Client: The target is a MarR family transcriptional regulator from Burkholderiaceae: MYDMRLDPQGNLLPGKTWDDSPGLPPAEAEMVLSMLDVPITIDRCFVQICGDLAAAAMLTELSTVESETGRHHDWLQVAPDEFARRLALTQSQQRAARRLLRSKGLIAHRRRKTLLADEFRILWPAVLALLQRKAEERTAHIVWPPVRPGQPQQLNQLQEVQS

The starting binder is this nanobody: QVQLVESGGGLVQAGGSLRLSCVVSGSFSDNYIAGWYRQAPGKQRELVAAILPTGITVYVDSVKGRFTISKDNAKKTVYLQMNSLKPEDTADYFCNLDVITDDGISVWGQGTQVTVSS

In silico complex, binder last:
Amino acid sequence: MYDMRLDPQGNLLPGKTWDDSPGLPPAEAEMVLSMLDVPITIDRCFVQICGDLAAAAMLTELSTVESETGRHHDWLQVAPDEFARRLALTQSQQRAARRLLRSKGLIAHRRRKTLLADEFRILWPAVLALLQRKAEERTAHIVWPPVRPGQPQQLNQLQEVQS
Amino acid sequence: QVQLVESGGGLVQAGGSLRLSCVVSGSFSDNYIAGWYRQAPGKQRELVAAILPTGITVYVDSVKGRFTISKDNAKKTVYLQMNSLKPEDTADYFCNLDVITDDGISVWGQGTQVTVSS
Repeated sequence: MYDMRLDPQGNLLPGKTWDDSPGLPPAEAEMVLSMLDVPITIDRCFVQICGDLAAAAMLTELSTVESETGRHHDWLQVAPDEFARRLALTQSQQRAARRLLRSKGLIAHRRRKTLLADEFRILWPAVLALLQRKAEERTAHIVWPPVRPGQPQQLNQLQEVQS
Repeated sequence: QVQLVESGGGLVQAGGSLRLSCVVSGSFSDNYIAGWYRQAPGKQRELVAAILPTGITVYVDSVKGRFTISKDNAKKTVYLQMNSLKPEDTADYFCNLDVITDDGISVWGQGTQVTVSS
């Protein structure tokens, strides 16, 4: 295991606020790191409800776009080139991911003929329903200490059991 | 050409109850998500409750156990029964209908004001 720091998303953080002389990676690793773009981040909870990494990546990207643009519960424009650039998805992979998300009722998709643009909308009630079901399934497998009177936030104090 | 008209809002004292109605007109697939959202002054619109085509209901934590969403397909009406109302429930309440099929139709009502006095 490298003695290099990772951010909360697990990304490699070379050169961040430590002694940079003895801790630098080998020249080969430095060259690879300098060629890397920002890592693709996929929300684990979306992987669990989609059952597919590409679909989960697309859903994660749409949620990011919604947050960044402030278009909450509204149509989002994301070009195929942007999905390819940010997620490394080919057009064929994008079509398959979109089809899966639509079949699960997690997004709406339309093409605006007047703008020649694809628009997406996250159907948050459906996403939340599946997330809540998955959370209930995980809770059913975890062994918790008994809930004690006066401790309503027991999830913060529970010991996780490996399944 | 789907239209939604909300009703049932008003002024109520804390601990009281209201029933919101959302009457849907027009022709559309029964494969839809119906939801109630609310927006307090200076805040973003937030989901309150929704009912999926499967009949599964979703609630935000702040209203679980107090609010109940339901629908009557014969009347084309979606209801939100609001019990044990609190002043923090004061907001404009909006009905939304998302038809999941081809065009991704999303329709909003005009809203109905709910004011809960302490």

Consultant: All structures and binding changes discussed here are computed predictions, not measurements.

Client: Numbering sequentially along each chain, the binder's CDR3 has Asp98, which forms a salt bridge with target Arg121, and Ile105, which grazes it. Could Asp98Val+Ile105Leu give a tighter hold?

Consultant: No, the predicted hold is far looser. No reliable pose emerges. Losing the charge pair is a likely cause, though the two changes cannot be separated.

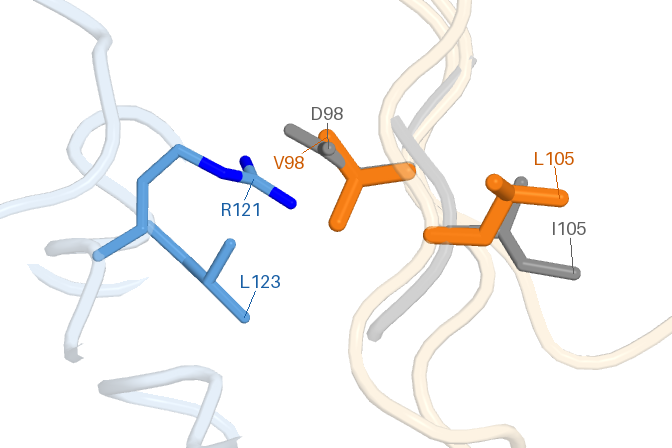
Asp98Val+Ile105Leu laid onto the earlier pose, with old side chains gray, new ones orange, and target Arg121 and Leu123 blue. Throughout, dashed lines are the polar contacts of just the one model drawn; only those that persist from model to model count as bonds in the text.

Client: Asp98Phe+Gly104Glu replaces that aspartate and a CDR3 glycine that brushes target Trp75, Ala108 and Arg121. Does it bind more tightly than the working design, still our starting sequence?

Consultant: No, modelled binding is weaker. The nanobody docks differently, with Phe98 against target Leu131 and Ala135, and Glu104 skimming residues including target Arg44 and Arg138. The salt bridge may help set the original orientation.

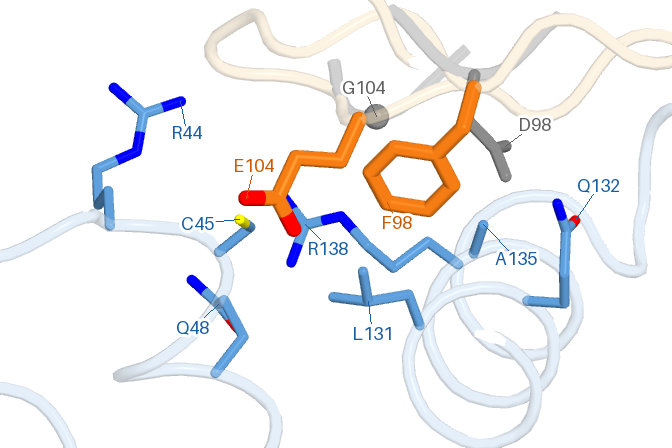
Asp98Phe+Gly104Glu near target Arg44, Leu131, Ala135 and Arg138, with the old binder laid onto the new pose.

Client: Ile33 in CDR1 rests on target Leu123 and Pro125. Would you call Ile33Val+Asp98Gln, which also replaces Arg121's partner, stronger or weaker?

Consultant: Far weaker, by prediction, with no dependable pose. Glutamine lacks the charge and valine offers less nonpolar surface, so either could contribute.

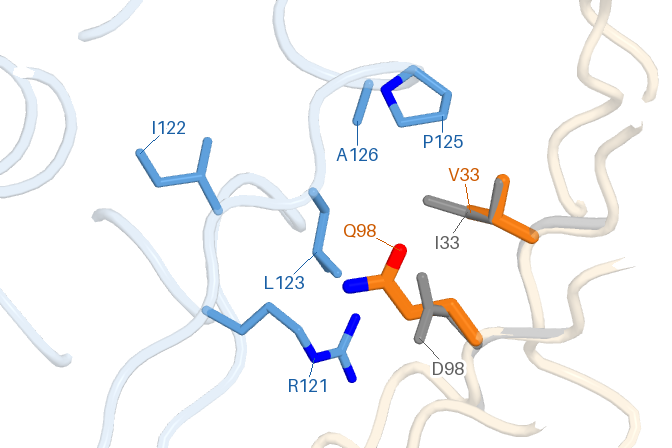
Ile33Val+Asp98Gln laid onto the earlier pose, beside target Arg121, Leu123 and Pro125.

Client: Leu52 in CDR2 lies against target Pro125 and Ala126, while Asp102 in CDR3 just reaches target Arg102 and His109. Would Leu52Val+Asp102Asn outcompete the working design?

Consultant: Plausibly not; they are predicted to be evenly matched, so neither change is kept. Val52 covers target Pro125 and Ala129, and Asn102 makes a backbone hydrogen bond with target Arg102. CDR2 gains other contacts, but binder Leu47 leaves Pro125, so gains and losses may cancel.

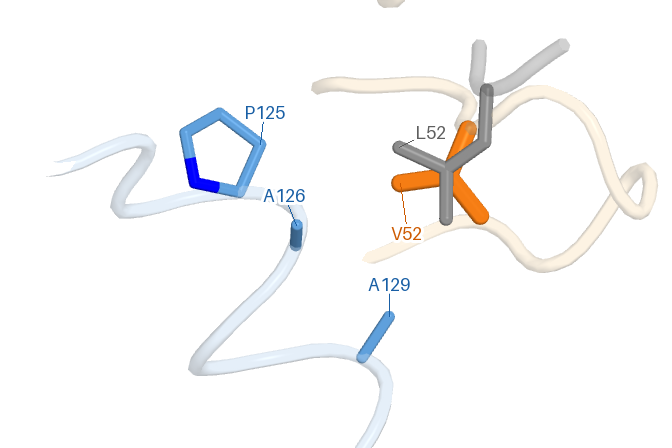
Leu52Val with target Pro125, Ala126 and Ala129.

Client: Could Asp98Ser+Gly104His tighten the hold? It replaces the bridge to target Arg121 and the glycine beside target Trp75 and Ala108.

Consultant: No, a much looser hold is expected, and the binder cannot be placed with confidence. Short, neutral serine is probably a poor substitute for aspartate, though histidine's share is unknown.

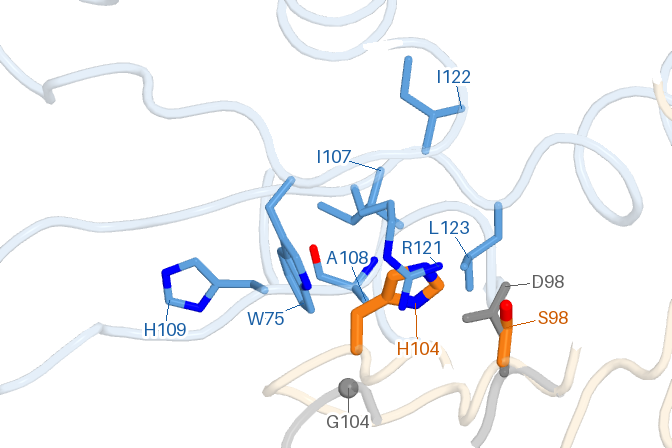
Asp98Ser+Gly104His laid onto the earlier pose, near target Trp75, Ala108 and Arg121.

Client: Does Asp98Thr alone, exchanging only the partner of target Arg121, bind more tightly?

Consultant: No, computed binding is weaker. The binder adopts another pose, where Thr98 only grazes target Leu131, Gln132 and Ala135. A hydroxyl apparently cannot anchor the arginine as a carboxylate does.

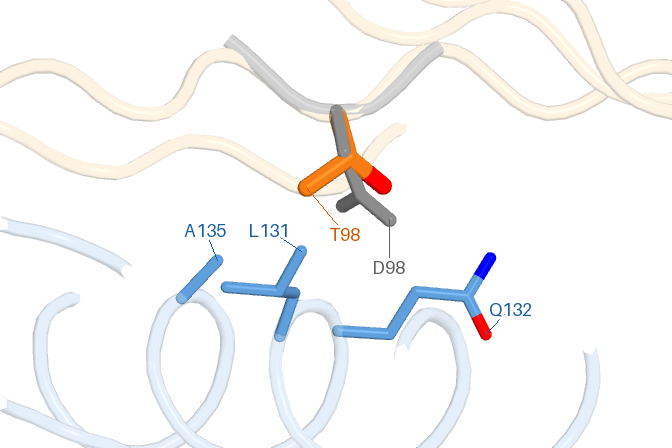
Asp98Thr near target Leu131, Gln132 and Ala135, with the old binder laid onto the new pose.

Client: Val58 in CDR2 sits on target Ala129, and binder Gly104 lightly touches the patch around target Ala108. Is Val58Ala+Gly104Asn stronger or weaker?

Consultant: Weaker, in the model. Ala58 meets target Leu128 and Ala129, and Asn104 settles against Ala108, but binder Leu52 loses target Pro125. That loss may matter, though the contacts give no clear explanation.

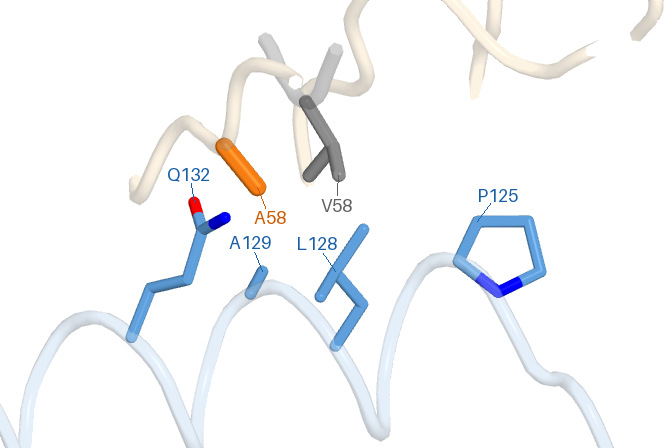
Val58Ala with target Pro125, Leu128, Ala129 and Gln132.

Client: In CDR2, Leu52 covers target Pro125 and Ala126, and Ile56 brushes target Ala129. Would Leu52Lys+Ile56Val outcompete the working design?

Consultant: No, it is predicted to lose by a wide margin. There is no trustworthy pose to inspect, but burying a charged lysine against that nonpolar patch would probably be costly.

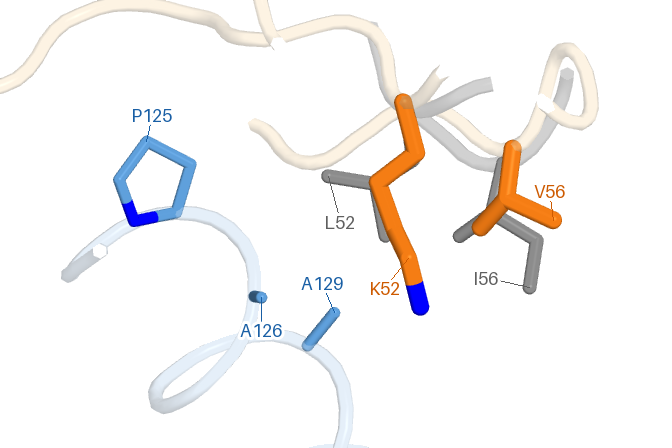
Leu52Lys+Ile56Val with target Pro125, Ala126 and Ala129.

Client: Ser106 in CDR3 makes glancing contact with target Arg121. Could Ser106Gly give a tighter hold?

Consultant: No, the modelled hold is looser. The pose shifts, with Gly106 skimming target Trp75 and Arg121. Binder Asn96 gains a hydrogen bond to Arg121, while binder Leu52 slips off target Ala126. Glycine may make the loop too flexible.

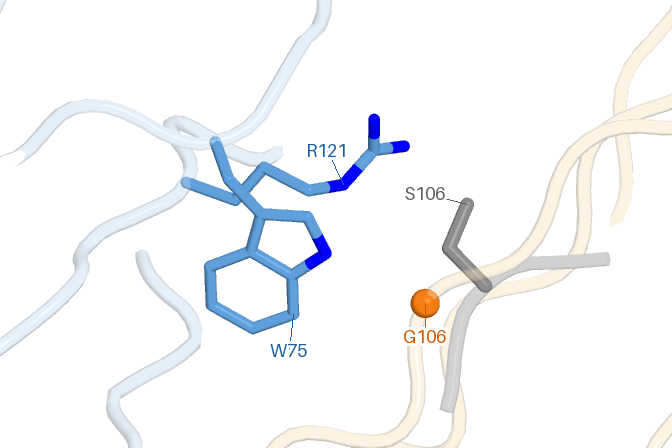
Ser106Gly with target Trp75 and Arg121.

Client: Leu52Ile+Gly104His alters the leucine on target Pro125 and Ala126 and the glycine near target Trp75. Does it bind more tightly?

Consultant: No, predicted binding is weaker. His104 lies against target Trp75, Ala108 and Leu123 and hydrogen-bonds to Arg121, while Ile52 trades Pro125 for Ala129. The contacts do not explain the decline; touching more of the target is no guarantee of improvement.

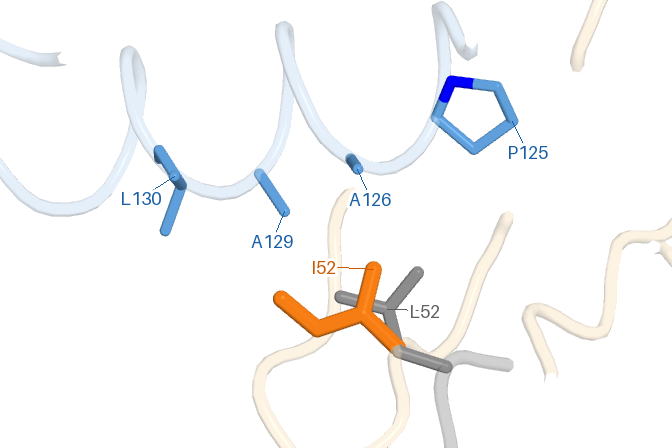
Leu52Ile with target Pro125, Ala126, Ala129 and Leu130.

Client: Asp98Asn turns the acid paired with target Arg121 into an amide. Would you call that stronger or weaker?

Consultant: Much weaker, as computed, with no convincing pose. Asparagine has nearly the same size and shape as aspartate, making this the clearest sign that the negative charge matters.

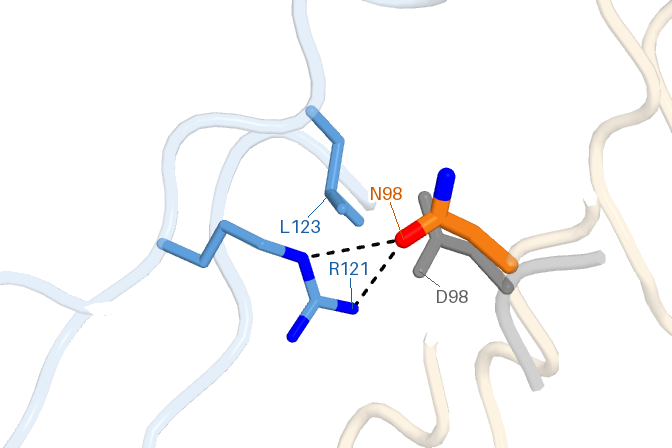
Asp98Asn laid onto the earlier pose, beside target Arg121 and Leu123.

Client: Would Leu52Gln, at the contact with target Pro125 and Ala126, outcompete the working design?

Consultant: No, it is expected to lose heavily. Gln52 only brushes target Pro125, Ala126 and Ala129, and new hydrogen bonds from binder Asn96 and Ser106 to target Arg121 do not compensate. As with lysine, a polar side chain seems ill suited to this patch.

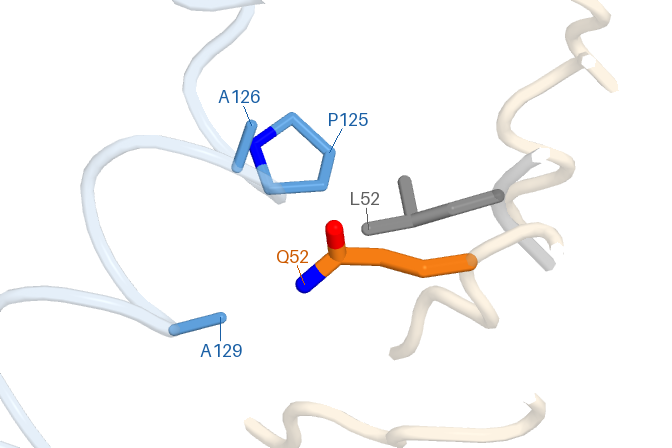
Leu52Gln with target Pro125, Ala126 and Ala129.

Client: Binder Leu52 and Val58 together cover target Pro125, Ala126 and Ala129. Could Leu52Ile+Val58Leu tighten the hold?

Consultant: No, the predicted hold stays similar, so the starting sequence remains the working design. In a shifted pose, Ile52 meets target Ala126 and Leu130, and Leu58 spans target Leu128, Ala129 and Gln132. Contacts with target Pro125 and His73 are lost, perhaps offsetting the gains.

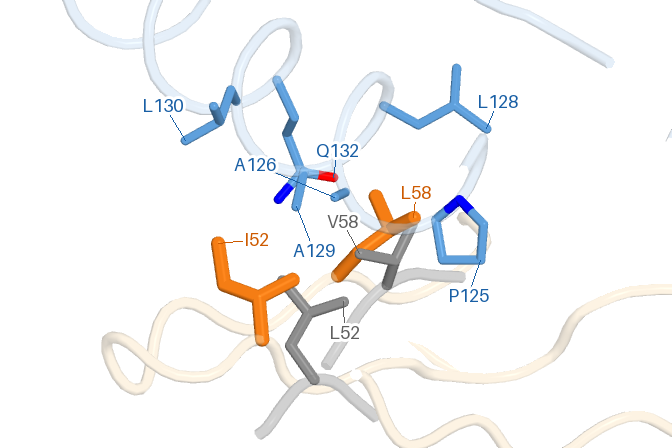
Leu52Ile+Val58Leu with target Pro125, Ala126, Leu128, Ala129, Leu130 and Gln132.

Client: Thr57 in CDR2 has no consistent contact with the target. Does Thr57Leu bind more tightly?

Consultant: Yes, it is predicted to bind more tightly and becomes the working design. Leu57 has no lasting contact either, so the contacts do not explain the gain. An effect on loop shape is one possibility.

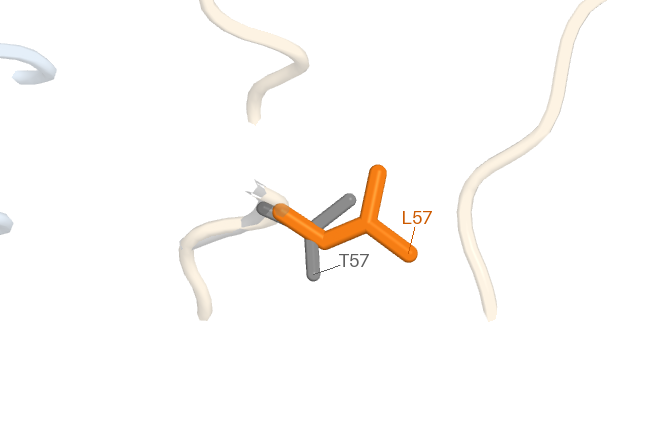
Thr57Leu, with no target residue close enough to be drawn.

Client: In this working design, Gly104 has a backbone hydrogen bond to target Arg121, while Thr54 in CDR2 has no regular partner on the target. Is Thr54Asp+Gly104Ser stronger or weaker?

Consultant: Stronger, by prediction, and both changes carry forward. Ser104 rests on target Ala108 instead, and Asp54 remains unengaged. Binder Asn96 hydrogen-bonds to target Arg121, Asp98 meets target Leu123, and Thr101 makes a backbone hydrogen bond with target Arg102. CDR3 may be better seated, though neither change can be credited alone.

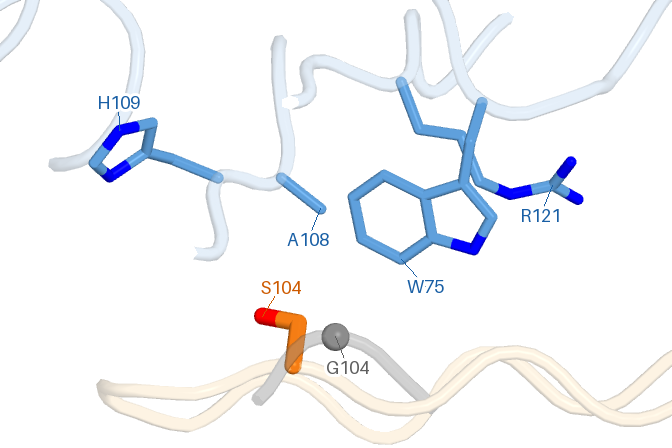
Gly104Ser with target Trp75, Ala108, His109 and Arg121.

Client: Binder Asp102 now has a salt bridge and a backbone hydrogen bond with target Arg102, and Ser104 sits on target Ala108. Would Asp102Leu+Ser104Pro outcompete the working design?

Consultant: Yes, the model suggests it would, and both changes are kept. Leu102 only grazes target Arg102 and His109, and binder Thr101 loses its bond to Arg102. However, Pro104 nestles against target Trp75, Ala108, His109 and Arg110, with a backbone hydrogen bond to Arg110, and binder Asp103 gains a salt bridge to target Arg112. Proline may stiffen the loop in a shape that fits this strand, though its effect is not isolated.

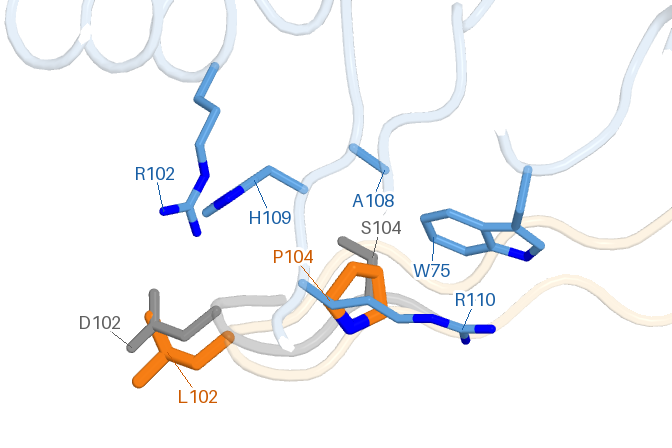
Asp102Leu+Ser104Pro with target Trp75, Arg102, Ala108, His109 and Arg110.

Client: Which design is best overall?

Consultant: The one carrying Thr54Asp+Thr57Leu+Asp102Leu+Gly104Pro, which has a confidently modelled interface and is predicted to bind far better than the start: QVQLVESGGGLVQAGGSLRLSCVVSGSFSDNYIAGWYRQAPGKQRELVAAILPDGILVYVDSVKGRFTISKDNAKKTVYLQMNSLKPEDTADYFCNLDVITLDPISVWGQGTQVTVSS

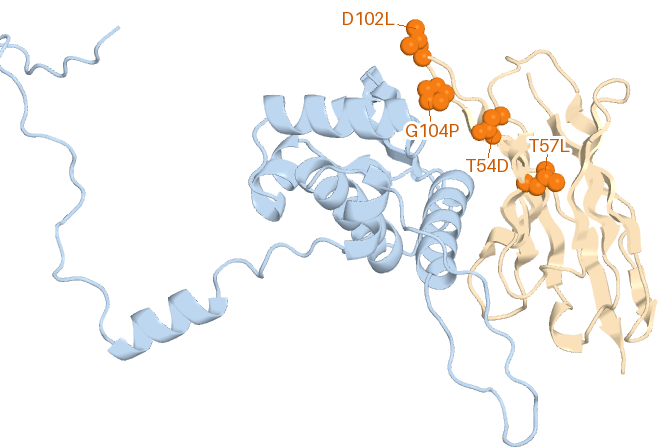
The whole final complex, with the target pale blue, the binder pale orange and side chains that differ from the start as orange spheres.

Client: What does this target want from a binder?

Consultant: The predictions favor a negatively charged aspartate at binder position 98, paired with target Arg121 and supported by hydrogen bonds from binder Asn96 and Ser106. They also favor a nonpolar face, made of binder Ile33, Leu47, Ala50, Leu52, Val58 and Ile100, over target Leu123 and the helix bearing Pro125 to Ala129. Framework Tyr37 and Trp108 add aromatic packing on target His73, and Gln44 holds target His72.

In CDR3, they favor Pro104 together with Leu102, placing a compact ring by target Trp75 and Ala108 and the acidic Asp103 by target Arg112. Leucine is also preferred at binder position 57, despite lacking a steady contact. They argue against glycine at 106, polar or charged side chains at 52, and replacing Asp98, since every design without it is predicted to bind more weakly.